# Mutating a nanobody against an IS200/IS605 family transposase

Target, an IS200/IS605 family transposase from Eubacteriales: MDNNSLTHTVCNCKYSVVFVPKYRIQPFYGKHKRDIGGILRTLCDQKEIEIFKAIASADYLHMVISIPSKYSISDIVKYLKRKSSILIFDKNLNLKNKYGNKQFWCIGYYINTVEFDENLIKEYVKKQIQNDISNQD

Starting nanobody (VHH): QVQLVESGGGLVQVGGSLRLSCVVSGSDFSDYWAGWYRQAPGKRREMVADIDTDGIAYYAGSVKGRFTISRDNAKKTSYLQMNNVKPEDTGVYYCRLGDFDSYWGQGTQVTVSS

The predicted pose of the binder on its target:
């Protein structure tokens, strides 16, 4: 898309976004899954970000979302990760203590305008897990 | 299996009040976030309010200060108190329960008349 003004007036583009939890914690069960899901949905709703699909795998979260053109994509993703980390820790003291007030998500994110590229997502997740192992305290 | 039944919708005059209820069966209601969404004709379903498991509420900017979400875990019920309603509040109101996946009610019509 070579013309930004024409592109933002036709907003059918969706973004695949992948977040990976730090420390190989698999948080997407029970109350943890419900809180993480609720937090992310609420944060998206507050910014008029529509969630088309969310898949919580054991070791990563994949969302397909639309972001209003008035926002920088990178700023929104940083907002979601930062605000969700704070809220997740506020609601789960055990996770907060384990992480020591650090970010819940690994540094970085995957994003692509193509809704499904499962191989690229799996490759990204593998790399994030390897980096997390290398940096484990 | 999880069922959500909304009630309390109807006709209300501009500036008036209405209380919606959503009774949930077949789940551990207290373990889930509850919410209310609405859909006006020709528009997308939009969030109105969410309430977490600890009772902390989150609102869309368009209803903040006018609407109040609450929950009663013993009755497995969430409530939406709608005060000072406006014509733009007209729509079908859906209760929601869940996380990334959602359980939805069938909806209740709210119509704001002048």
């Amino acid at each position: 898309m070579d013309n930004n003004s024409l592109t933002h007036t036709v907003c059918n583009c969706k973004y695949s976004v992948v977040f990976v939890p730090k420390y190989r914690i698999q948080p997407f069960y029970g109350k943890h899954k419900r809180d993480i899901g609720g937090i992310l949905r609420t944060l998206c709703d507050q910014k008029e970000i529509e969630i088309f699909k969310a898949i919580a795998s054991a070791d990563y979260l994949h969302m397909v979302i639309s972001i209003p053109s008035k926002y920088s994509i990178s700023d929104i993703v940083k907002y979601l990760k930062r605000k969700s980390s704070i809220l997740i820790f506020d609601k789960n003291l055990n996770l907060k203590n384990k992480y020591g007030n650090k970010q819940f998500w690994c540094i970085g994110y995957y994003i692509n305008t193509v809704e499904f590229d499962e191989n690229l997502i799996k490759e990204y997740v593998k790399k994030q897990i390897q980096n997390d192992i290398s940096n484990q305290d | 299996q999880v069922q959500l039944v909304e009630s309390g919708g109807g006709l209300v005059q501009v500036g008036g009040s209405l209380r919606l209820s959503c009774v949930v069966s077949g789940s551990d209601f207290s373990d889930y976030w509850a919410g209310w969404y609405r859909q006006a004709p020709g528009k997308r379903r939009e969030m109105v309010a969410d309430i977490d498991t600890d009772g902390i509420a989150y609102y869309a900017g368009s209803v903040k200060g006018r609407f109040t979400i609450s929950r009663d875990n013993a009755k497995k019920t969430s409530y939406l108190q709608m005060n000072n309603v406006k014509p733009e509040d007209t729509g079908v109101y859906y209760c929601r329960l869940g996380d990334f996946d959602s359980y939805w009610g069938q909806g209740t019509q709210v119509t704001v008349s002048s």

All structures and binding outcomes here were computed, not measured. Residues are numbered sequentially along each chain, not by an antibody scheme.

The site centred on a target helix bearing charged R34, D35, R41 and D45 around small G37, G38 and T42, with target A54, A56 and L61 on nearby strands. The starting binder met it with all three CDR loops and part of its framework. Each step was built on the baseline, the best design up to that point.

## 1. F100L

F100L left the binder's predicted potency about the same, and was not kept. In CDR3, F100 had rested against target K33, I36, G37, L40, A54, A56 and L61. Leucine reached only G37, A54 and L61 of these, but preserved the backbone hydrogen bond to target R41, while binder D99 picked up target G37. A smaller hydrophobe apparently sufficed here.

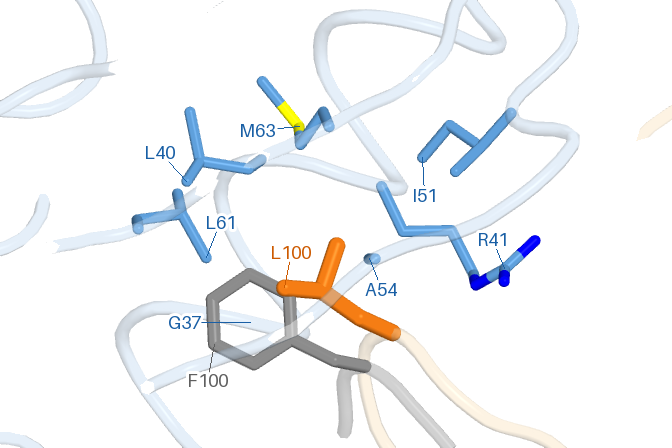
F100L, with the old side chain in gray, the new in orange, and target residues including G37, A54 and L61 in blue. Only one of the repeated predictions is pictured each time, with dashes for its possible hydrogen bonds; the text counts only contacts that most of the models share.

## 2. G98F

With G98F, the binder was predicted to bind more tightly, and this became the baseline. The CDR3 glycine had made no lasting contact, whereas phenylalanine lay against target G38 and R41. Binder R96 also gained a salt bridge to target D45. Lacking a side chain, target G38 probably left room for a flat ring to cover the helix.

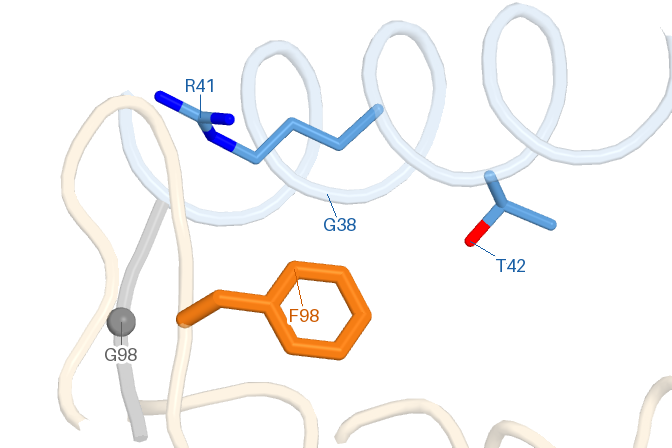
G98F beside target G38, R41 and T42.

## 3. F100H

The F100H variant's modelled binding was far weaker than the baseline's, so F100 stayed. No reliable pose emerged to show the new contacts. Polar histidine probably suited the largely nonpolar patch around target I36, A54, A56 and L61 poorly.

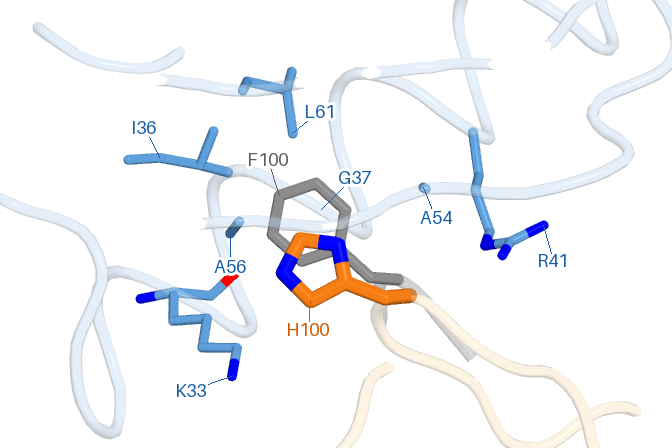
F100H among target K33, I36, G37, A54, A56 and L61.

## 4. D99E/F100I

D99E/F100I was computed to be an affinity-reducing change, and was dropped. In CDR3, E99 kept aspartate's contacts with target R34 and R41. I100 still touched target K33, G37 and A54 but lost I36, A56 and L61, and binder W33 lost its hold on target D35 and K91. Since leucine had been tolerated, isoleucine's branching near the backbone may have fitted badly, though neither mutation was tested alone.

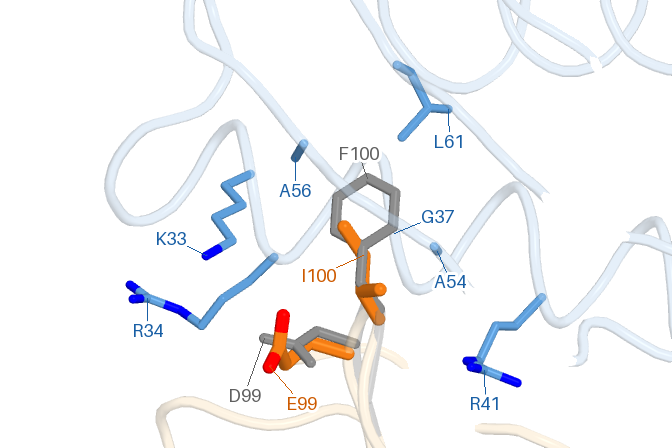
D99E/F100I with target K33, R34, G37, R41 and A54.

## 5. W33D

The W33D variant's affinity was estimated to be far below the baseline's, and W33 was retained. This CDR1 tryptophan had hydrogen-bonded to target D35 and covered target G38, I39 and K91. The variant could not be placed with confidence. Aspartate removed a broad ring and plausibly set a repelling charge beside target D35.

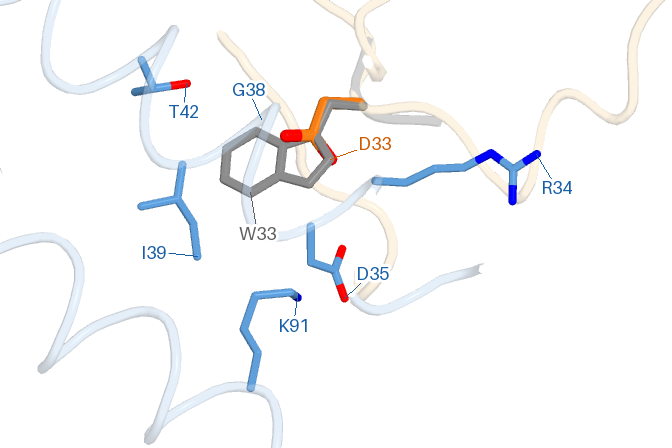
W33D laid onto the baseline pose, near target D35, G38, I39 and K91.

## 6. F100R/S102R

F100R/S102R rendered the binder far less potent in the prediction, and was discarded. In CDR3, F100 had filled the nonpolar patch, while S102 had only grazed target R41. The variant's pose was uncertain. Burying a charge at position 100 and adding a positive one near target R41 could both have hurt.

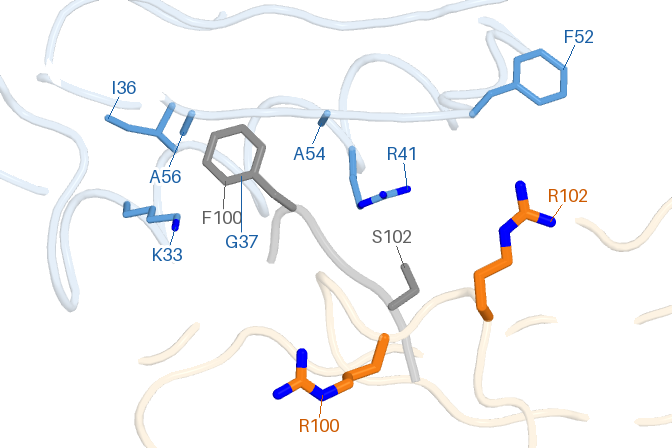
F100R/S102R laid onto the baseline pose, near target I36, R41, F52 and A54.

## 7. D50Y/Y58N

With D50Y/Y58N, the modelled binder held the target more tightly, and both CDR2 mutations entered the baseline. D50 had hydrogen-bonded to target T42 but sat near the like charge of target D45. Y50 leaned on T42 instead, as binder W33 and F98 now did, while N58 gave up the old tyrosine's contact there. Less repulsion and closer packing were plausible reasons, although the two mutations were not separated.

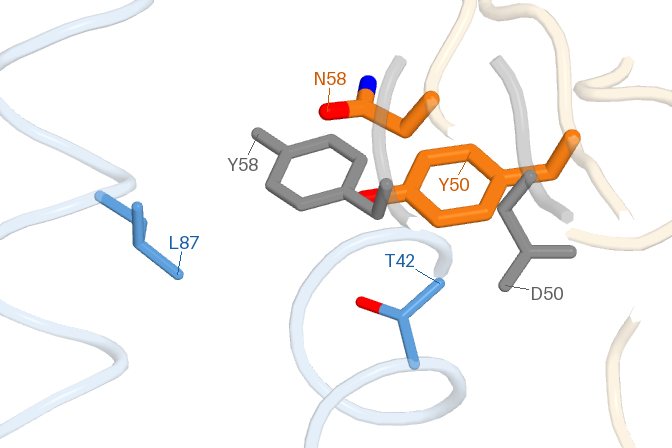
D50Y/Y58N with target T42 and L87.

## 8. Y50F/D54E

Predicted binding of Y50F/D54E was on par with the baseline, which stayed unchanged. F50 met target T42 as tyrosine had, suggesting that the hydroxyl was dispensable. Also in CDR2, D54 had formed salt bridges with target K31 and K91, whereas E54 engaged only K31. Binder D52 also stopped packing against target K91, with no evident net cost.

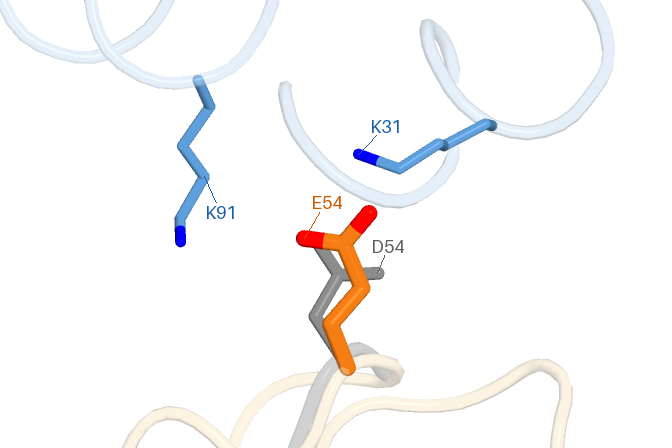
D54E with target K31 and K91.

## 9. W33S

W33S was a strongly affinity-reducing change in the model, and was not kept. Serine merely brushed target G38, where tryptophan had spanned target D35, G38, I39, T42 and K91. New links from binder D31 to target R34 and binder T53 to target D35 did not compensate. As neutral serine fared badly too, loss of the ring probably mattered in both mutations at this position.

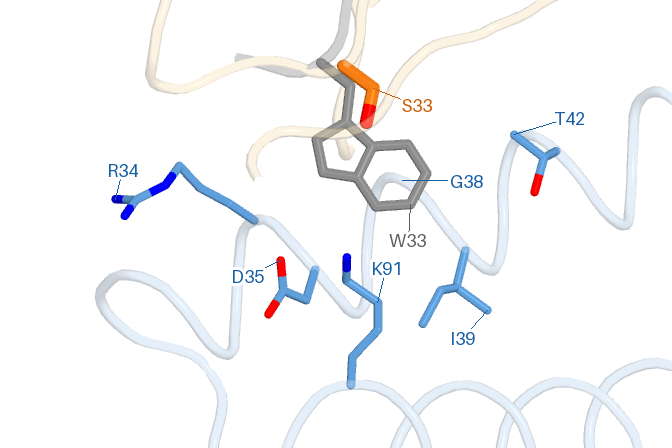
W33S facing target D35, G38, I39, T42 and K91.

## 10. R96T/F100L

Affinity for R96T/F100L was estimated to be lower than the baseline's, and the pair was dropped. In CDR3, T96 made no stable contact, ending arginine's salt bridge to target D45 along with its like-charge approach to target R41. L100 again covered less of the nonpolar patch. Leucine's earlier neutrality pointed toward R96T as the cause, but that result came from a different baseline.

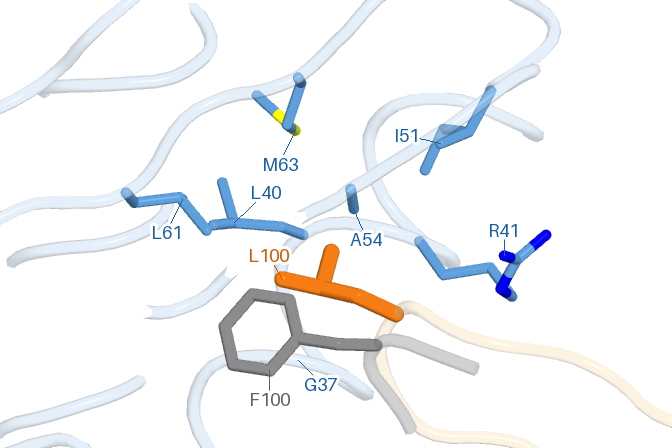
F100L near target G37, L40, A54 and L61.

## 11. D31E/D101T

D31E/D101T made the binder neither clearly more nor less potent in the prediction, so the baseline stood. In CDR1, E31 kept the packing and backbone hydrogen bond with target R34 and added a salt bridge. CDR3 position 101 only skimmed target R41 before and after. The added bridge may have been worth little, as is common where water competes for charges.

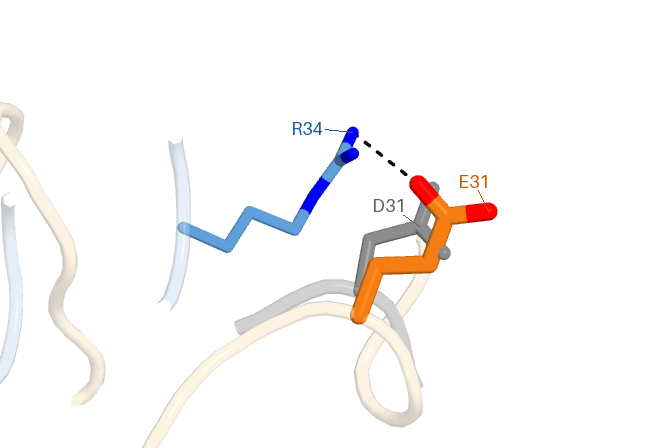
D31E beside target R34.

## 12. D99N

With D99N, the binder was expected to bind more tightly, and it became the baseline. Like aspartate, N99 touched target R34 and made a backbone hydrogen bond to target R41. Binder D31 exchanged its backbone hydrogen bond to target R34 for a salt bridge, and binder D54 came near the like charge of target D35. These contacts did not clearly explain the gain.

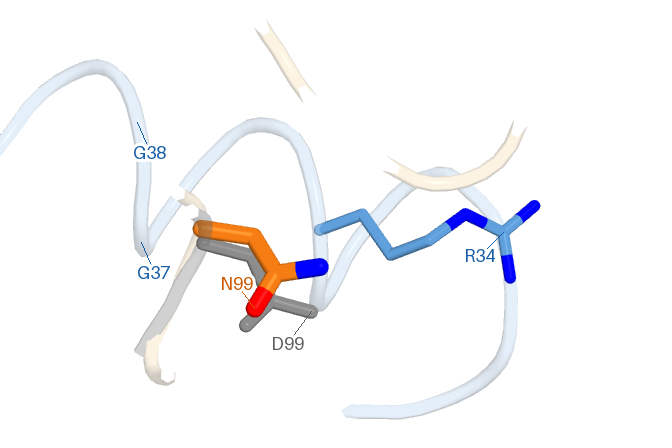
D99N with target R34, G37 and G38.

## 13. D54S/F98G

Computed binding of D54S/F98G was far weaker than the baseline's, and neither mutation was kept. No dependable pose was found. The pair removed both the charge that had paired with target K31 and K91 and the ring that had covered target G38, R41 and T42. Step 2 suggested that the ring mattered, but the share due to D54S remained unknown.

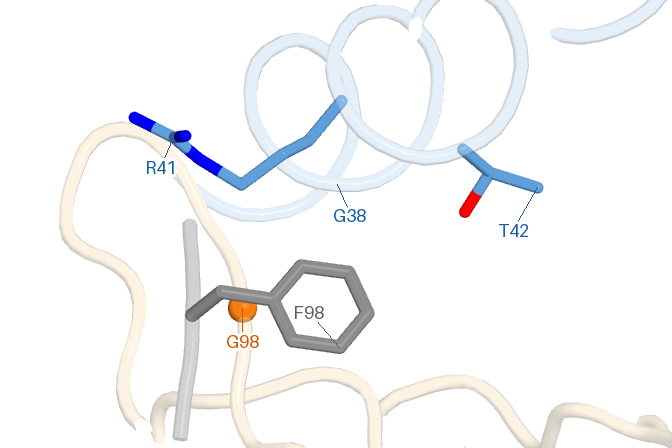
F98G beside target G38, R41 and T42.

## 14. F98G/N99D

F98G/N99D was predicted to reduce affinity sharply, and was set aside. G98 had no lasting contact, and binder W33 lost target T42. D99 touched target K33 and R34 but lacked the backbone hydrogen bond to target R41. The result agreed with steps 2 and 12, whose mutations this pair reversed.

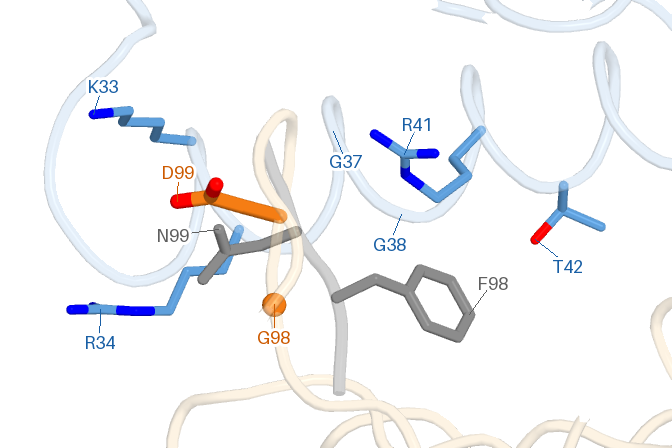
F98G/N99D with target K33, R34, G38, R41 and T42.

## 15. F98H/F100Y

The F98H/F100Y variant's affinity was estimated to be far lower than the baseline's, so both phenylalanines stayed. H98 hydrogen-bonded to target T42 and the backbone of target G38. Y100 bonded to the backbones of target K33 and G37 but lost target F28, I36 and L40. The new bonds probably failed to repay the lost packing and the cost of stripping water from polar groups, though neither mutation was isolated.

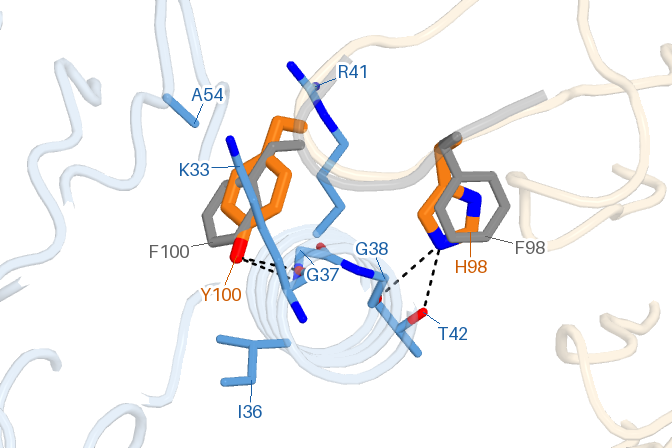
F98H/F100Y among target K33, G37, G38, R41 and T42.

## The final design and what the target wants

The best design carried D50Y/Y58N/G98F/D99N. It was predicted to bind far better than the starting nanobody, with a confidently modelled interface.

Final sequence: QVQLVESGGGLVQVGGSLRLSCVVSGSDFSDYWAGWYRQAPGKRREMVAYIDTDGIANYAGSVKGRFTISRDNAKKTSYLQMNNVKPEDTGVYYCRLFNFDSYWGQGTQVTVSS

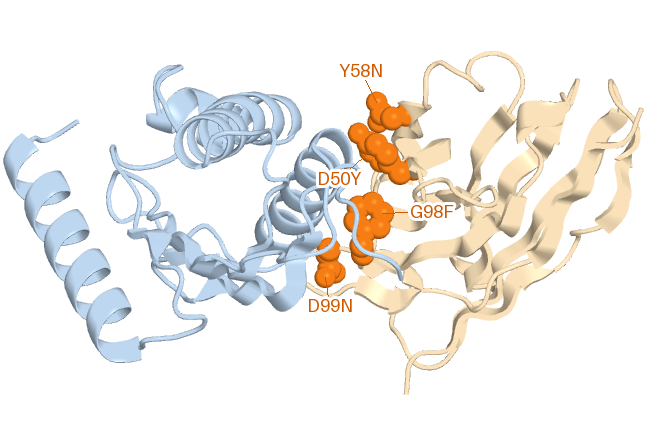
The final complex, with the target in pale blue, the binder in pale orange and the side chains changed from the start as orange spheres.

The predictions favored large hydrophobic side chains around the target helix's glycines. Binder W33 covered target G38 and I39 while bonding to D35, binder F98 lay over target G38, R41 and T42, and binder F100 filled the nonpolar patch between helix and strands. Leucine was tolerated at position 100 in the starting design.

Around that core, the predictions favored asparagine over aspartate at binder position 99 and, alongside N58, an aromatic ring at position 50 against target T42. The best design also retained salt bridges from binder R96 to target D45 and from binder D52 and D54 to target lysines, although their separate value was untested.

The predictions argued against small residues at binder position 33, glycine at 98, and polar or charged replacements for the CDR3 phenylalanines. Extra hydrogen bonds and salt bridges did not make up for lost hydrophobic packing.